# Redesigning a nanobody against a bacterial peptidyl-prolyl cis-trans isomerase, one design at a time

Target, a bacterial peptidyl-prolyl cis-trans isomerase (possibly a single domain of it): MQEIGATKSINVPKRKPMPKAPADVAGPPADAQVTASGLASKVLKKGDGGKRPQLTDVVTVHYTGWQTNGKGFDSSVARGKPATFPLNRVIAGWSEGVQLMTIGEERRFWIPENLAYKGRQGAPQGMLVFDVELLEIK

Starting nanobody, numbered like the target straight along the chain shown: QVKLEESGGGLVQAGGSLRLSCAASGRIFGISVMGWFRQTPGKERELVAAIAWVSDTTHYADSVKGRFTISRDNAKSTVYLQMNSLKPEDTAVYYCAAFSGILLDIYWGPGTQVTVSS

In silico complex, binder last:
């Protein structure tokens, strides 16, 4: 059998590989900040120390999300383009967590399930771990 | 924001095949997973298959493994469900769904009927 027509599928050209899960993907380390809601986070790169987003803002970020077993489920880095989100339409852990950041900051979040999708069928399950870089507040 | 339009449903004999399509438009670059759910009267929607938008990750319900294949064409912003070896138990309304790993909303298509006669 020859390779007849087998190449007609068009894969999106690979832009960048999915970022590898961090060493602490399984759970927040002892030095993580934990807020009253149970959201855990750790600053990876200091931001400009200026304006923080408010809940009504739209933000531009790079982000990657993993489940606690290290399996990545989404990444703007892999897509090669930043993403924008209104903060009042994202999971609660993102709404709270991104408001802690300043522009230029990179931050890791360990978002317990009750601040994520709460077990909703078809959505990523359990605690979700994100690295987020805040690029712009609109 | 995201608009989903299904096609490809219909009537088919047991053992036959159908291919469902779901075209997405709007702000699809924020969507991380697309998939198919199905619903019979009196029951809740159940997940059939899901595919990550930017990786090779797929997931299938046990009842369809080996018979159904989910795929995507990112250039057309379209997800497909190839349904082979169809059984009367597969009869349902099939809904395309789109999720993000961070957005709260699930976006649903209007649904397409699949009927498998014995």
């Amino acid at each position: 059998m020859q390779e007849i027509g087998a190449t007609k599928s068009i894969n999106v050209p690979k832009r960048k590989p999915m970022p590898k899960a961090p060493a602490d993907v399984a759970g927040p380390p002892a030095d993580a900040q934990v807020t009253a809601s149970g959201l855990a986070s750790k600053v990876l790169k200091k931001g400009d120390g200026g304006k923080r987003p408010q809940l009504t803002d739209v933000v531009t970020v790079h982000y990657t999300g993993w489940q606690t077993n290290g399996k990545g489920f989404d990444s703007s880095v892999a897509r090669g383009k930043p993403a924008t989100f209104p903060l009042n339409r994202v999971i609660a852990g993102w709404s709270e967590g991104v408001q802690l950041m300043t522009i230029g900051e990179e931050r890791r979040f360990w978002i317990p399930e009750n601040l994520a999708y709460k077990g909703r069928q078809g959505a990523p399950q359990g605690m979700l771990v994100f690295d987020v870089e805040l690029l712009e507040i609109k | 924001q995201v608009k989903l339009e299904e096609s490809g449903g219909g009537l088919v004999q047991a053992g036959g095949s159908l291919r469902l399509s779901c075209a997405a438009s709007g702000r699809i670059f924020g969507i991380s997973v697309m998939g198919w759910f199905r619903q019979t009267p009196g029951k809740e929607r159940e997940l059939v298959a899901a595919i990550a938008w930017v990786s090779d990750t797929t997931h299938y319900a046990d009842s369809v493994k080996g018979r159904f294949t989910i795929s995507r064409d990112n250039a057309k912003s379209t997800v497909y469900l190839q349904m082979n070896s169809l059984k009367p138990e597969d009869t349902a309304v099939y809904y395309c769904a789109a999720f993000s790993g961070i957005l709260l909303d699930i976006y649903w298509g209007p649904g397409t009927q699949v009927t498998v006669s014995s």

Every structure and every binding effect described here is computed, not measured; plausible as they may be, they are only predictions.

## G101->D with L104->W

Two changes go into CDR3 together. G101 has only slight contact with the target's D74 and Y117. L104 does much more: its backbone hydrogen-bonds with the backbone of R89 and also to R120, while its side chain packs against R89, V90 and I91, a loop of the target.

Seemingly, the G101->D, L104->W variant's predicted affinity for the target, compared with that of the working design, is lower. Neither change is kept. The model finds no dependable placement for either new residue, so the contacts offer no explanation. Putting an acid near the target's D74 may be unfavorable, since like charges repel, but the pair can't be separated.

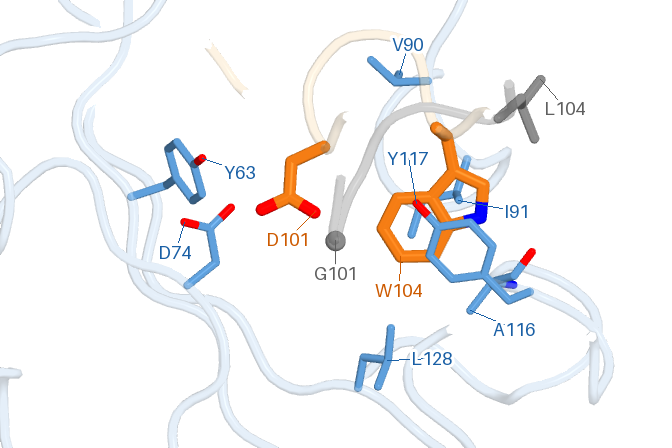
G101->D and L104->W laid onto the earlier design's pose, with the old side chains gray, the new ones orange and target residues including D74, V90, I91 and Y117 blue. Dashes in these pictures mark polar contacts in a single prediction; the discussion ignores those that don't recur across predictions.

## G101->F

The same glycine is changed alone, this time to phenylalanine. The starting residue has no side chain to offer and only grazes the target's D74 and Y117.

Record — substitution set G101->F; predicted standing against the working design: outperforms it. The change is carried forward. F101 now packs against F73, D74, Y117, A123 and P124, and its backbone hydrogen-bonds to Y117. The likely reason is size and aromaticity: a large, flat, greasy side chain covers a surface that glycine leaves empty. The whole pose also shifts, though, and elsewhere D56 gains a salt bridge with the target's R15 while F37 loses its packing on Q121.

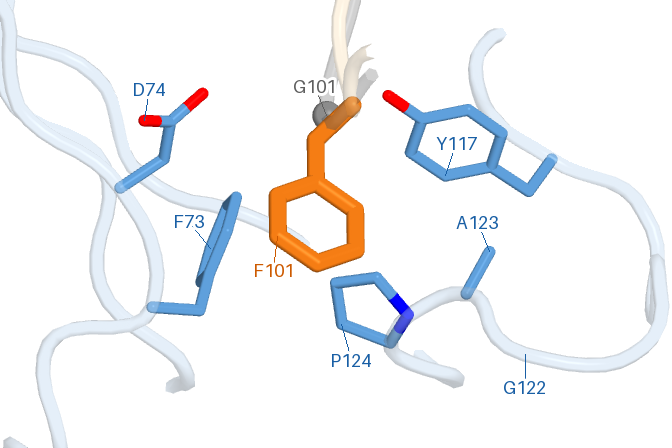
G101->F in close-up, with the target's F73, D74, Y117, G122, A123 and P124.

## I102->P

Next door in CDR3, isoleucine becomes proline. I102 sits among the target's Y63, F85, V90, W94 and F130, and its backbone hydrogen-bonds with the backbone of I91 and to Y117.

Introducing I102->P into the binder raises its predicted affinity for the target, and by a large margin. The working design now has F101 and P102. The proline keeps both backbone hydrogen bonds and packs on F85, V90, I91 and W94, giving up Y63 and F130. The pose shifts again: S32 packs on D74 and F37 on Q121, while D56 loses its salt bridge with R15. Proline is compact and stiffens the backbone, which may help, but the contacts alone don't account for so large a gain.

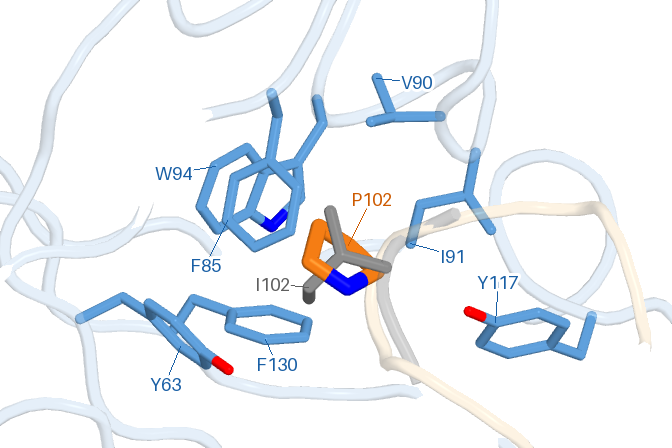
I102->P in close-up, with target residues including Y63, F85, V90, I91, W94 and Y117.

## D105->E

Further along CDR3, D105 forms a salt bridge with the target's R89. The change to glutamate keeps the negative charge and lengthens the side chain.

I'd call D105->E neutral for predicted binding to the target. The working design stays as it is. E105 makes no lasting contact with the target, so the salt bridge is gone, and T57 also stops packing on K71. That the prediction hardly moves suggests this charge pair, exposed to water as such pairs often are, contributes little overall.

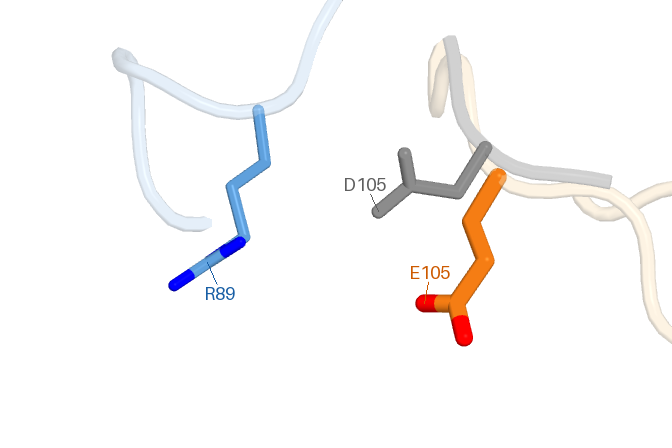
D105->E in close-up, with the target's R89.

## V33->R

This change is in CDR1. V33 is a small hydrophobic residue that makes only marginal contact with G122, in a loop of the target. Arginine is much longer and carries a positive charge.

Seemingly, the V33->R variant's affinity for the target, compared with that of the working design, is higher, as far as the model can tell. The change is carried forward. The side chain of R33 now hydrogen-bonds to the backbone of G122. Reach and polarity are the probable reason: arginine can satisfy a polar backbone group that valine can't.

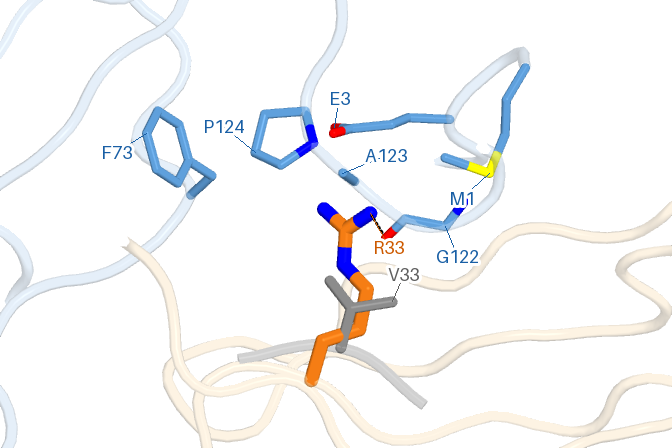
V33->R in close-up, with target residues including F73, G122, A123 and P124.

## I31->Y

Two positions earlier in CDR1, isoleucine becomes tyrosine, which is larger, aromatic and partly polar. I31 has only a glancing contact with the target's R79.

Record — substitution set I31->Y; predicted standing against the working design: underperforms it, and heavily. The change is dropped. Y31 finds no stable partner on the target, and the pose moves around it. R33 swaps its hydrogen bond from the backbone of G122 to that of F73, S32 no longer packs on D74, and F37 leaves Q121. The extra bulk may be what disturbs the fit, since the new side chain gives nothing back.

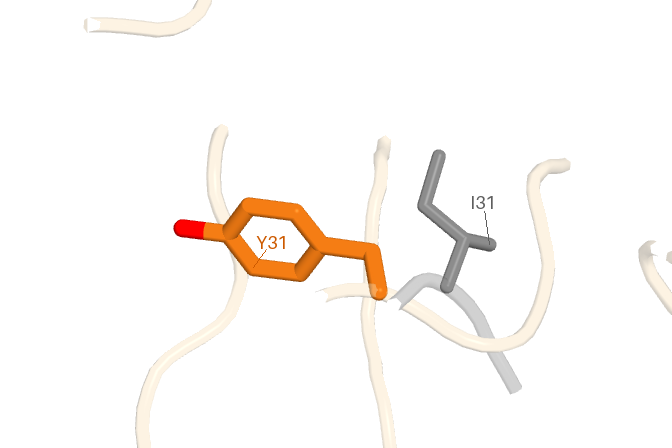
I31->Y in close-up, where no target residue is close enough to be drawn.

## P102->D

Back in CDR3, P102 becomes aspartate. The proline packs on F85, V90, I91 and W94 of the target, and its backbone hydrogen-bonds with the backbone of I91 and to Y117.

Introducing P102->D into the binder lowers its predicted affinity for the target by a wide margin. The proline stays. The model can't place D102 with any assurance, so there are no new contacts to read. The likely reason is charge: an acid is costly to bury among greasy and aromatic side chains.

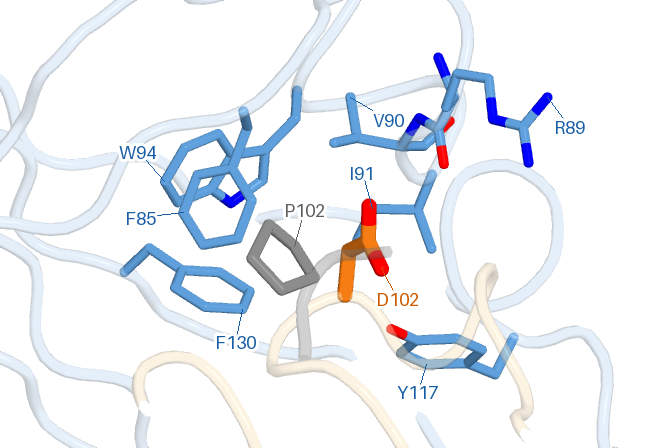
P102->D laid onto the earlier design's pose, with target residues including F85, V90, I91, W94 and Y117.

## F29->E

In CDR1, F29 hydrogen-bonds to the target's R79 through its backbone. The change replaces a large aromatic side chain with a negatively charged one.

I'd call F29->E neutral for binding the target, by the model's reckoning. The working design is unchanged. E29 makes the same backbone hydrogen bond to R79. That fits the outcome, because a bond made by the backbone needn't depend on which side chain is attached.

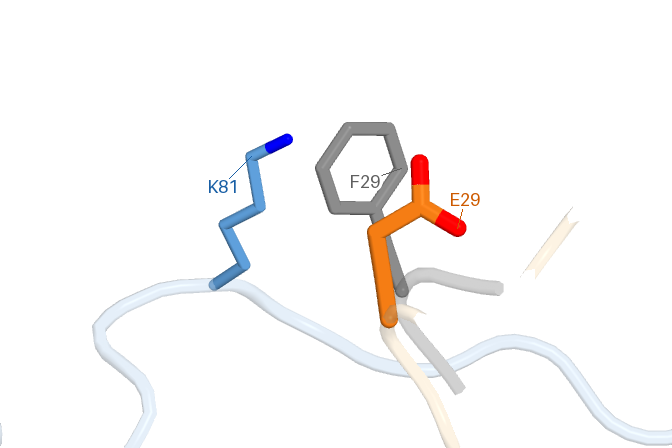
F29->E in close-up, with the target's K81.

## I106->P

At the end of the CDR3 stretch that meets the target, I106 has weak contact with R120. Proline replaces it.

Seemingly, the I106->P variant's predicted affinity for the target, compared with that of the working design, is about the same. The change isn't adopted. P106 has no durable contact, and its neighbors rearrange: D105 trades its salt bridge with R89 for one with R120, and L104 stops packing on R89 and V90. The new salt bridge may offset the lost packing, though the contacts can't settle that.

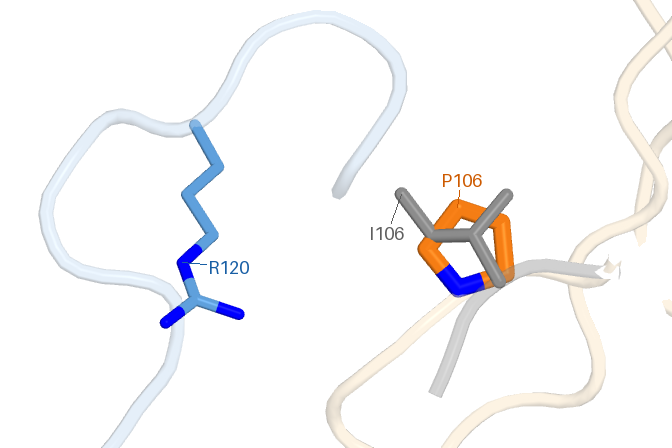
I106->P in close-up, with the target's R120.

## D105->G

D105, again in its salt bridge with the target's R89, now loses its side chain altogether.

Record — substitution set D105->G; predicted standing against the working design: matches it. Aspartate is kept. G105 has just a slight brush with R120. Removing the charge has about as little effect as lengthening its side chain did, which again suggests that the salt bridge adds little.

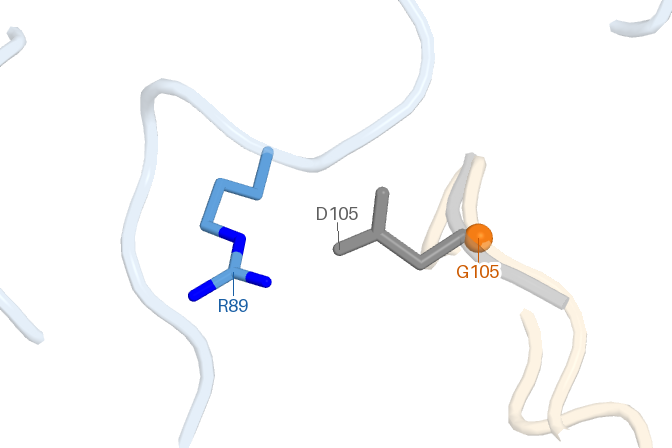
D105->G in close-up, with the target's R89.

## F101->I

F101 packs on the target's F73, Y117, A123 and P124, and its backbone hydrogen-bonds to Y63. Isoleucine is also hydrophobic, but smaller and not aromatic.

Introducing F101->I into the binder lowers its predicted affinity for the target. Phenylalanine stays. I101 keeps the backbone hydrogen bond and packs on F73, Y117, P124 and F130, losing A123. R45 also loses its backbone hydrogen bond to Q121. The contact lists are close, so the likelier difference is the loss of an aromatic ring beside F73 and Y117.

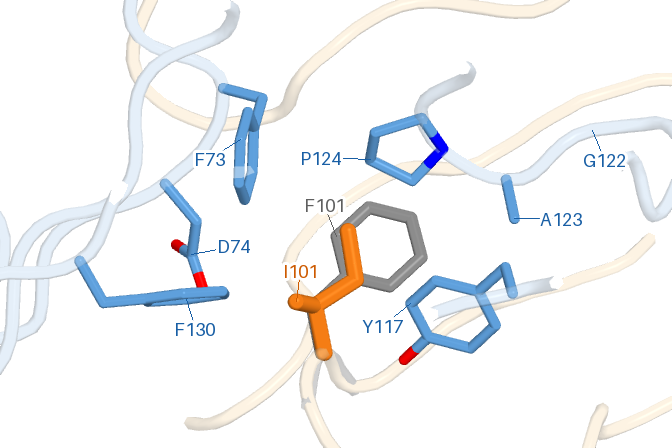
F101->I in close-up, with target residues including F73, Y117, A123, P124 and F130.

## A52->Y with W53->S

Two neighboring CDR2 residues change at once. Neither A52 nor W53 has a lasting contact with the target. The pair moves the aromatic side chain from position 53 to position 52 and leaves a small polar residue behind.

I'd call A52->Y, W53->S a winner for binding the target, on the model's prediction. Both changes are carried forward. Y52 packs on F73, S53 makes faint contact with R15, and V54 stops packing on R79. An aromatic side chain against F73 is the probable source of the gain, but the two changes were never tried apart, so neither can claim it.

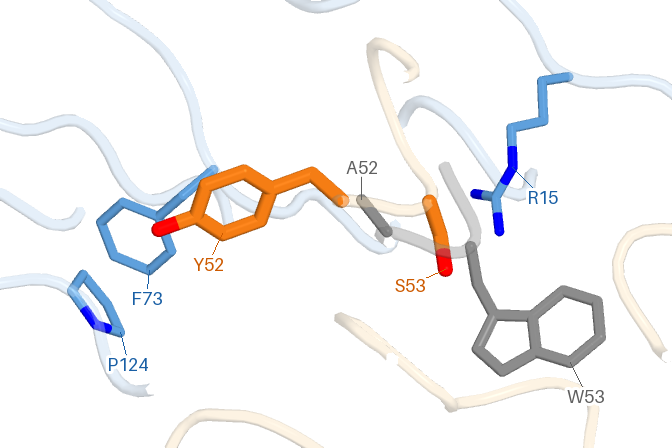
A52->Y and W53->S in close-up, with the target's R15, F73 and P124.

## F29->Y

F29 in CDR1 now packs on the target's R79 and K81. Tyrosine keeps the aromatic ring and adds a hydroxyl group.

Seemingly, the F29->Y variant's affinity for the target, compared with that of the working design, is predicted to be about the same. Phenylalanine stays. Y29 packs on a different patch, T84, F85 and P86. One set of contacts replaces another of similar kind, which may be why the prediction barely changes.

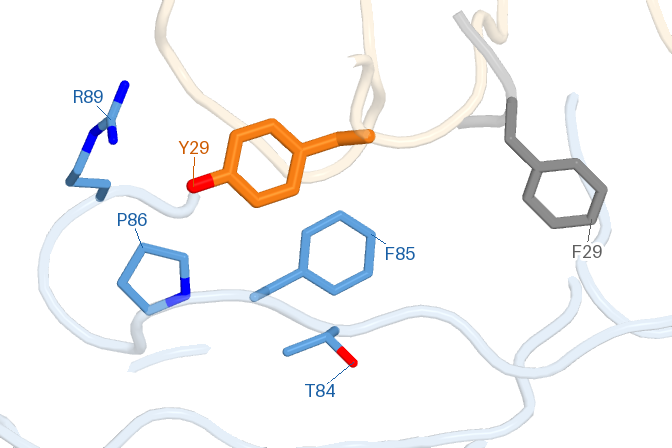
F29->Y with the old binder laid onto the new pose, showing the target's T84, F85, P86 and R89.

## F101->K with L104->M

Two CDR3 residues change together. F101 packs on F73, Y117, A123 and P124, with a backbone hydrogen bond to Y63. L104 packs on R89, V90, I91 and Y117, and its backbone hydrogen-bonds with the backbone of R89 and to R120.

Record — substitution set F101->K, L104->M; predicted standing against the working design: underperforms it by a large margin. Neither change is kept. The model gives no trustworthy position for K101 or M104. A positive charge suits the greasy, aromatic surroundings of F101 poorly, which may explain part of the loss, but how much belongs to each change is unknown.

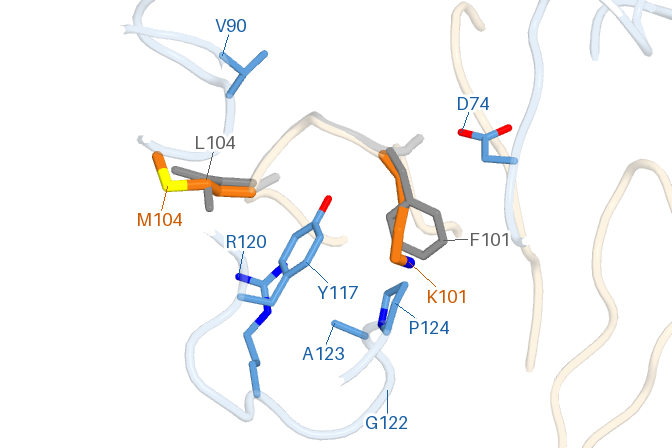
F101->K and L104->M in close-up, with target residues including D74, V90, Y117, R120 and A123.

## D105->G, with Y52 and S53 in place

The aspartate-to-glycine change is repeated now that CDR2 is different. D105 still forms its salt bridge with the target's R89.

Introducing D105->G into the binder keeps its predicted affinity for the target about where it was. The working design keeps D105. As before, G105 has only a light touch on R120. The salt bridge seems no more important on this background than on the earlier one.

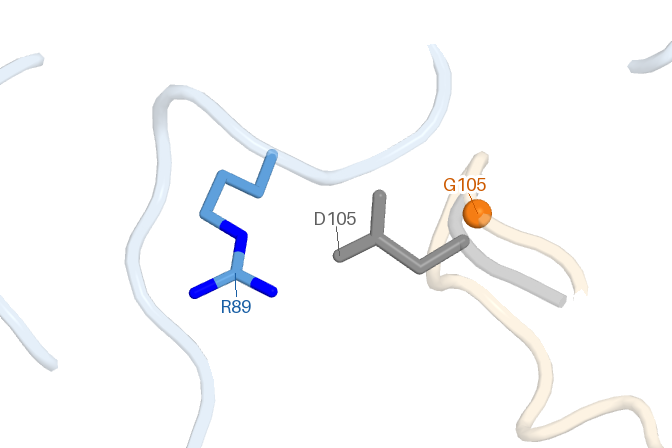
D105->G in close-up on the later background, with the target's R89.

## S32->Y with R33->G

Two adjacent CDR1 residues change. S32 both hydrogen-bonds to and packs on the target's D74, and the side chain of R33 hydrogen-bonds to the backbone of G122.

I'd call S32->Y, R33->G a loser for binding the target, and a heavy one, by prediction. Both original residues stay. Neither Y32 nor G33 has a stable contact, and the pose shifts. Y52 picks up a hydrogen bond to the backbone of G122 and S53 one to D74, but F29 leaves R79 and K81, and F37 leaves Q121. Loss of the polar contacts at 32 and 33 probably contributes; the shares can't be divided.

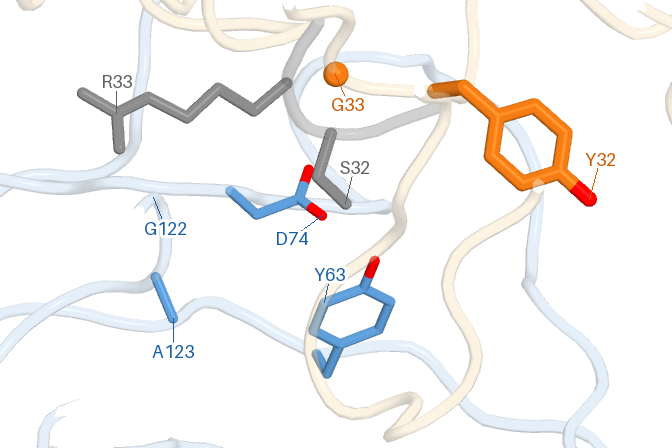
S32->Y and R33->G in close-up, with the target's Y63, D74, G122 and A123.

## P102->I

Proline at 102 goes back to the starting isoleucine, now in a changed binder. P102 packs on Y63, F85, V90, I91 and W94, with backbone hydrogen bonds to I91's backbone and to Y117.

Seemingly, the P102->I variant's predicted affinity for the target, compared with that of the working design, is much lower. Proline stays. I102 packs on Y63, F85, V90, W94 and F130 and keeps the bond with I91, but loses the one to Y117. The pose shifts, and F37 and R45 both lose their contacts with Q121. Both residues are hydrophobic, so greasiness alone can't explain the difference.

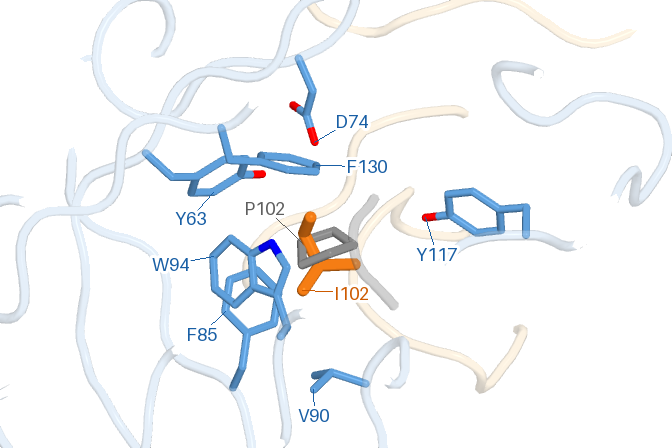
P102->I in close-up, with target residues including Y63, F85, V90, W94, Y117 and F130.

## G30->L

In CDR1, G30 lies near the target's R79 with minimal contact. Leucine adds a hydrophobic side chain.

Record — substitution set G30->L; predicted standing against the working design: matches it. Glycine stays. L30 gains no steady contact, which fits the flat result: the added side chain finds nothing on the target to pack against.

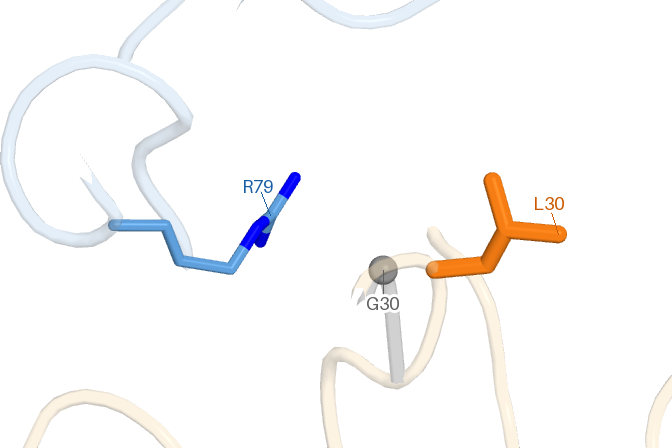
G30->L in close-up, with the target's R79.

## The best design

The overall best is the working design that has stood since the CDR2 pair. It differs from the start by V33->R, A52->Y, W53->S, G101->F and I102->P, and is predicted to bind far better than the starting nanobody.

Final nanobody: QVKLEESGGGLVQAGGSLRLSCAASGRIFGISRMGWFRQTPGKERELVAAIYSVSDTTHYADSVKGRFTISRDNAKSTVYLQMNSLKPEDTAVYYCAAFSFPLLDIYWGPGTQVTVSS

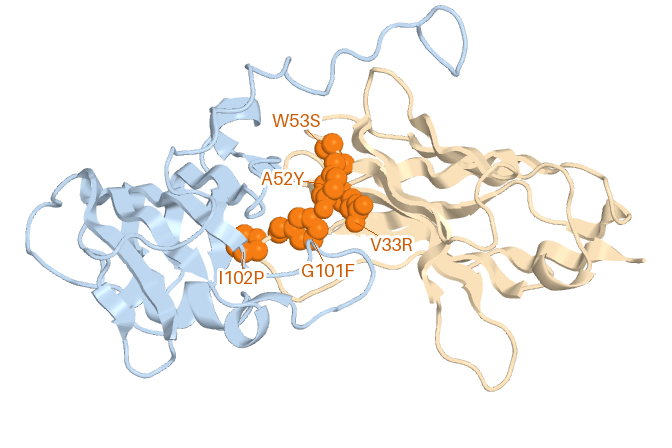
The whole final complex, with the target pale blue, the binder pale orange and the side chains that differ from the start shown as orange spheres.

## What this target wants from a binder

The predictions favor a CDR3 that presents a hydrophobic, partly aromatic face. Position 101 wants phenylalanine, against F73, Y117, A123 and P124 of the target. Glycine and isoleucine there are predicted to be weaker, and the charged residues fared badly too, though only alongside changes at 104. Position 102 wants proline, near F85, V90, I91 and W94. Aspartate and isoleucine are both much worse there, so the site asks for more than a hydrophobic side chain. Leucine at 104 has many contacts and is best left alone, but its replacements were never tested by themselves.

Around this core, polar reach helps in CDR1. Arginine at 33, bonded to the backbone of G122, is predicted to beat valine, and serine at 32 is worth keeping for D74, although its only replacement came together with the loss of R33. In CDR2, tyrosine at 52 with serine at 53 is favored as a pair, probably through contact with F73.

Some positions are forgiving. Changes at 29, 30, 105 and 106 leave the prediction about where it was, even when the salt bridge from D105 to R89 disappears. What to avoid is a charge at 102, a smaller or charged residue in place of F101, and tyrosine at 31, where added bulk finds no partner and the predicted cost is large.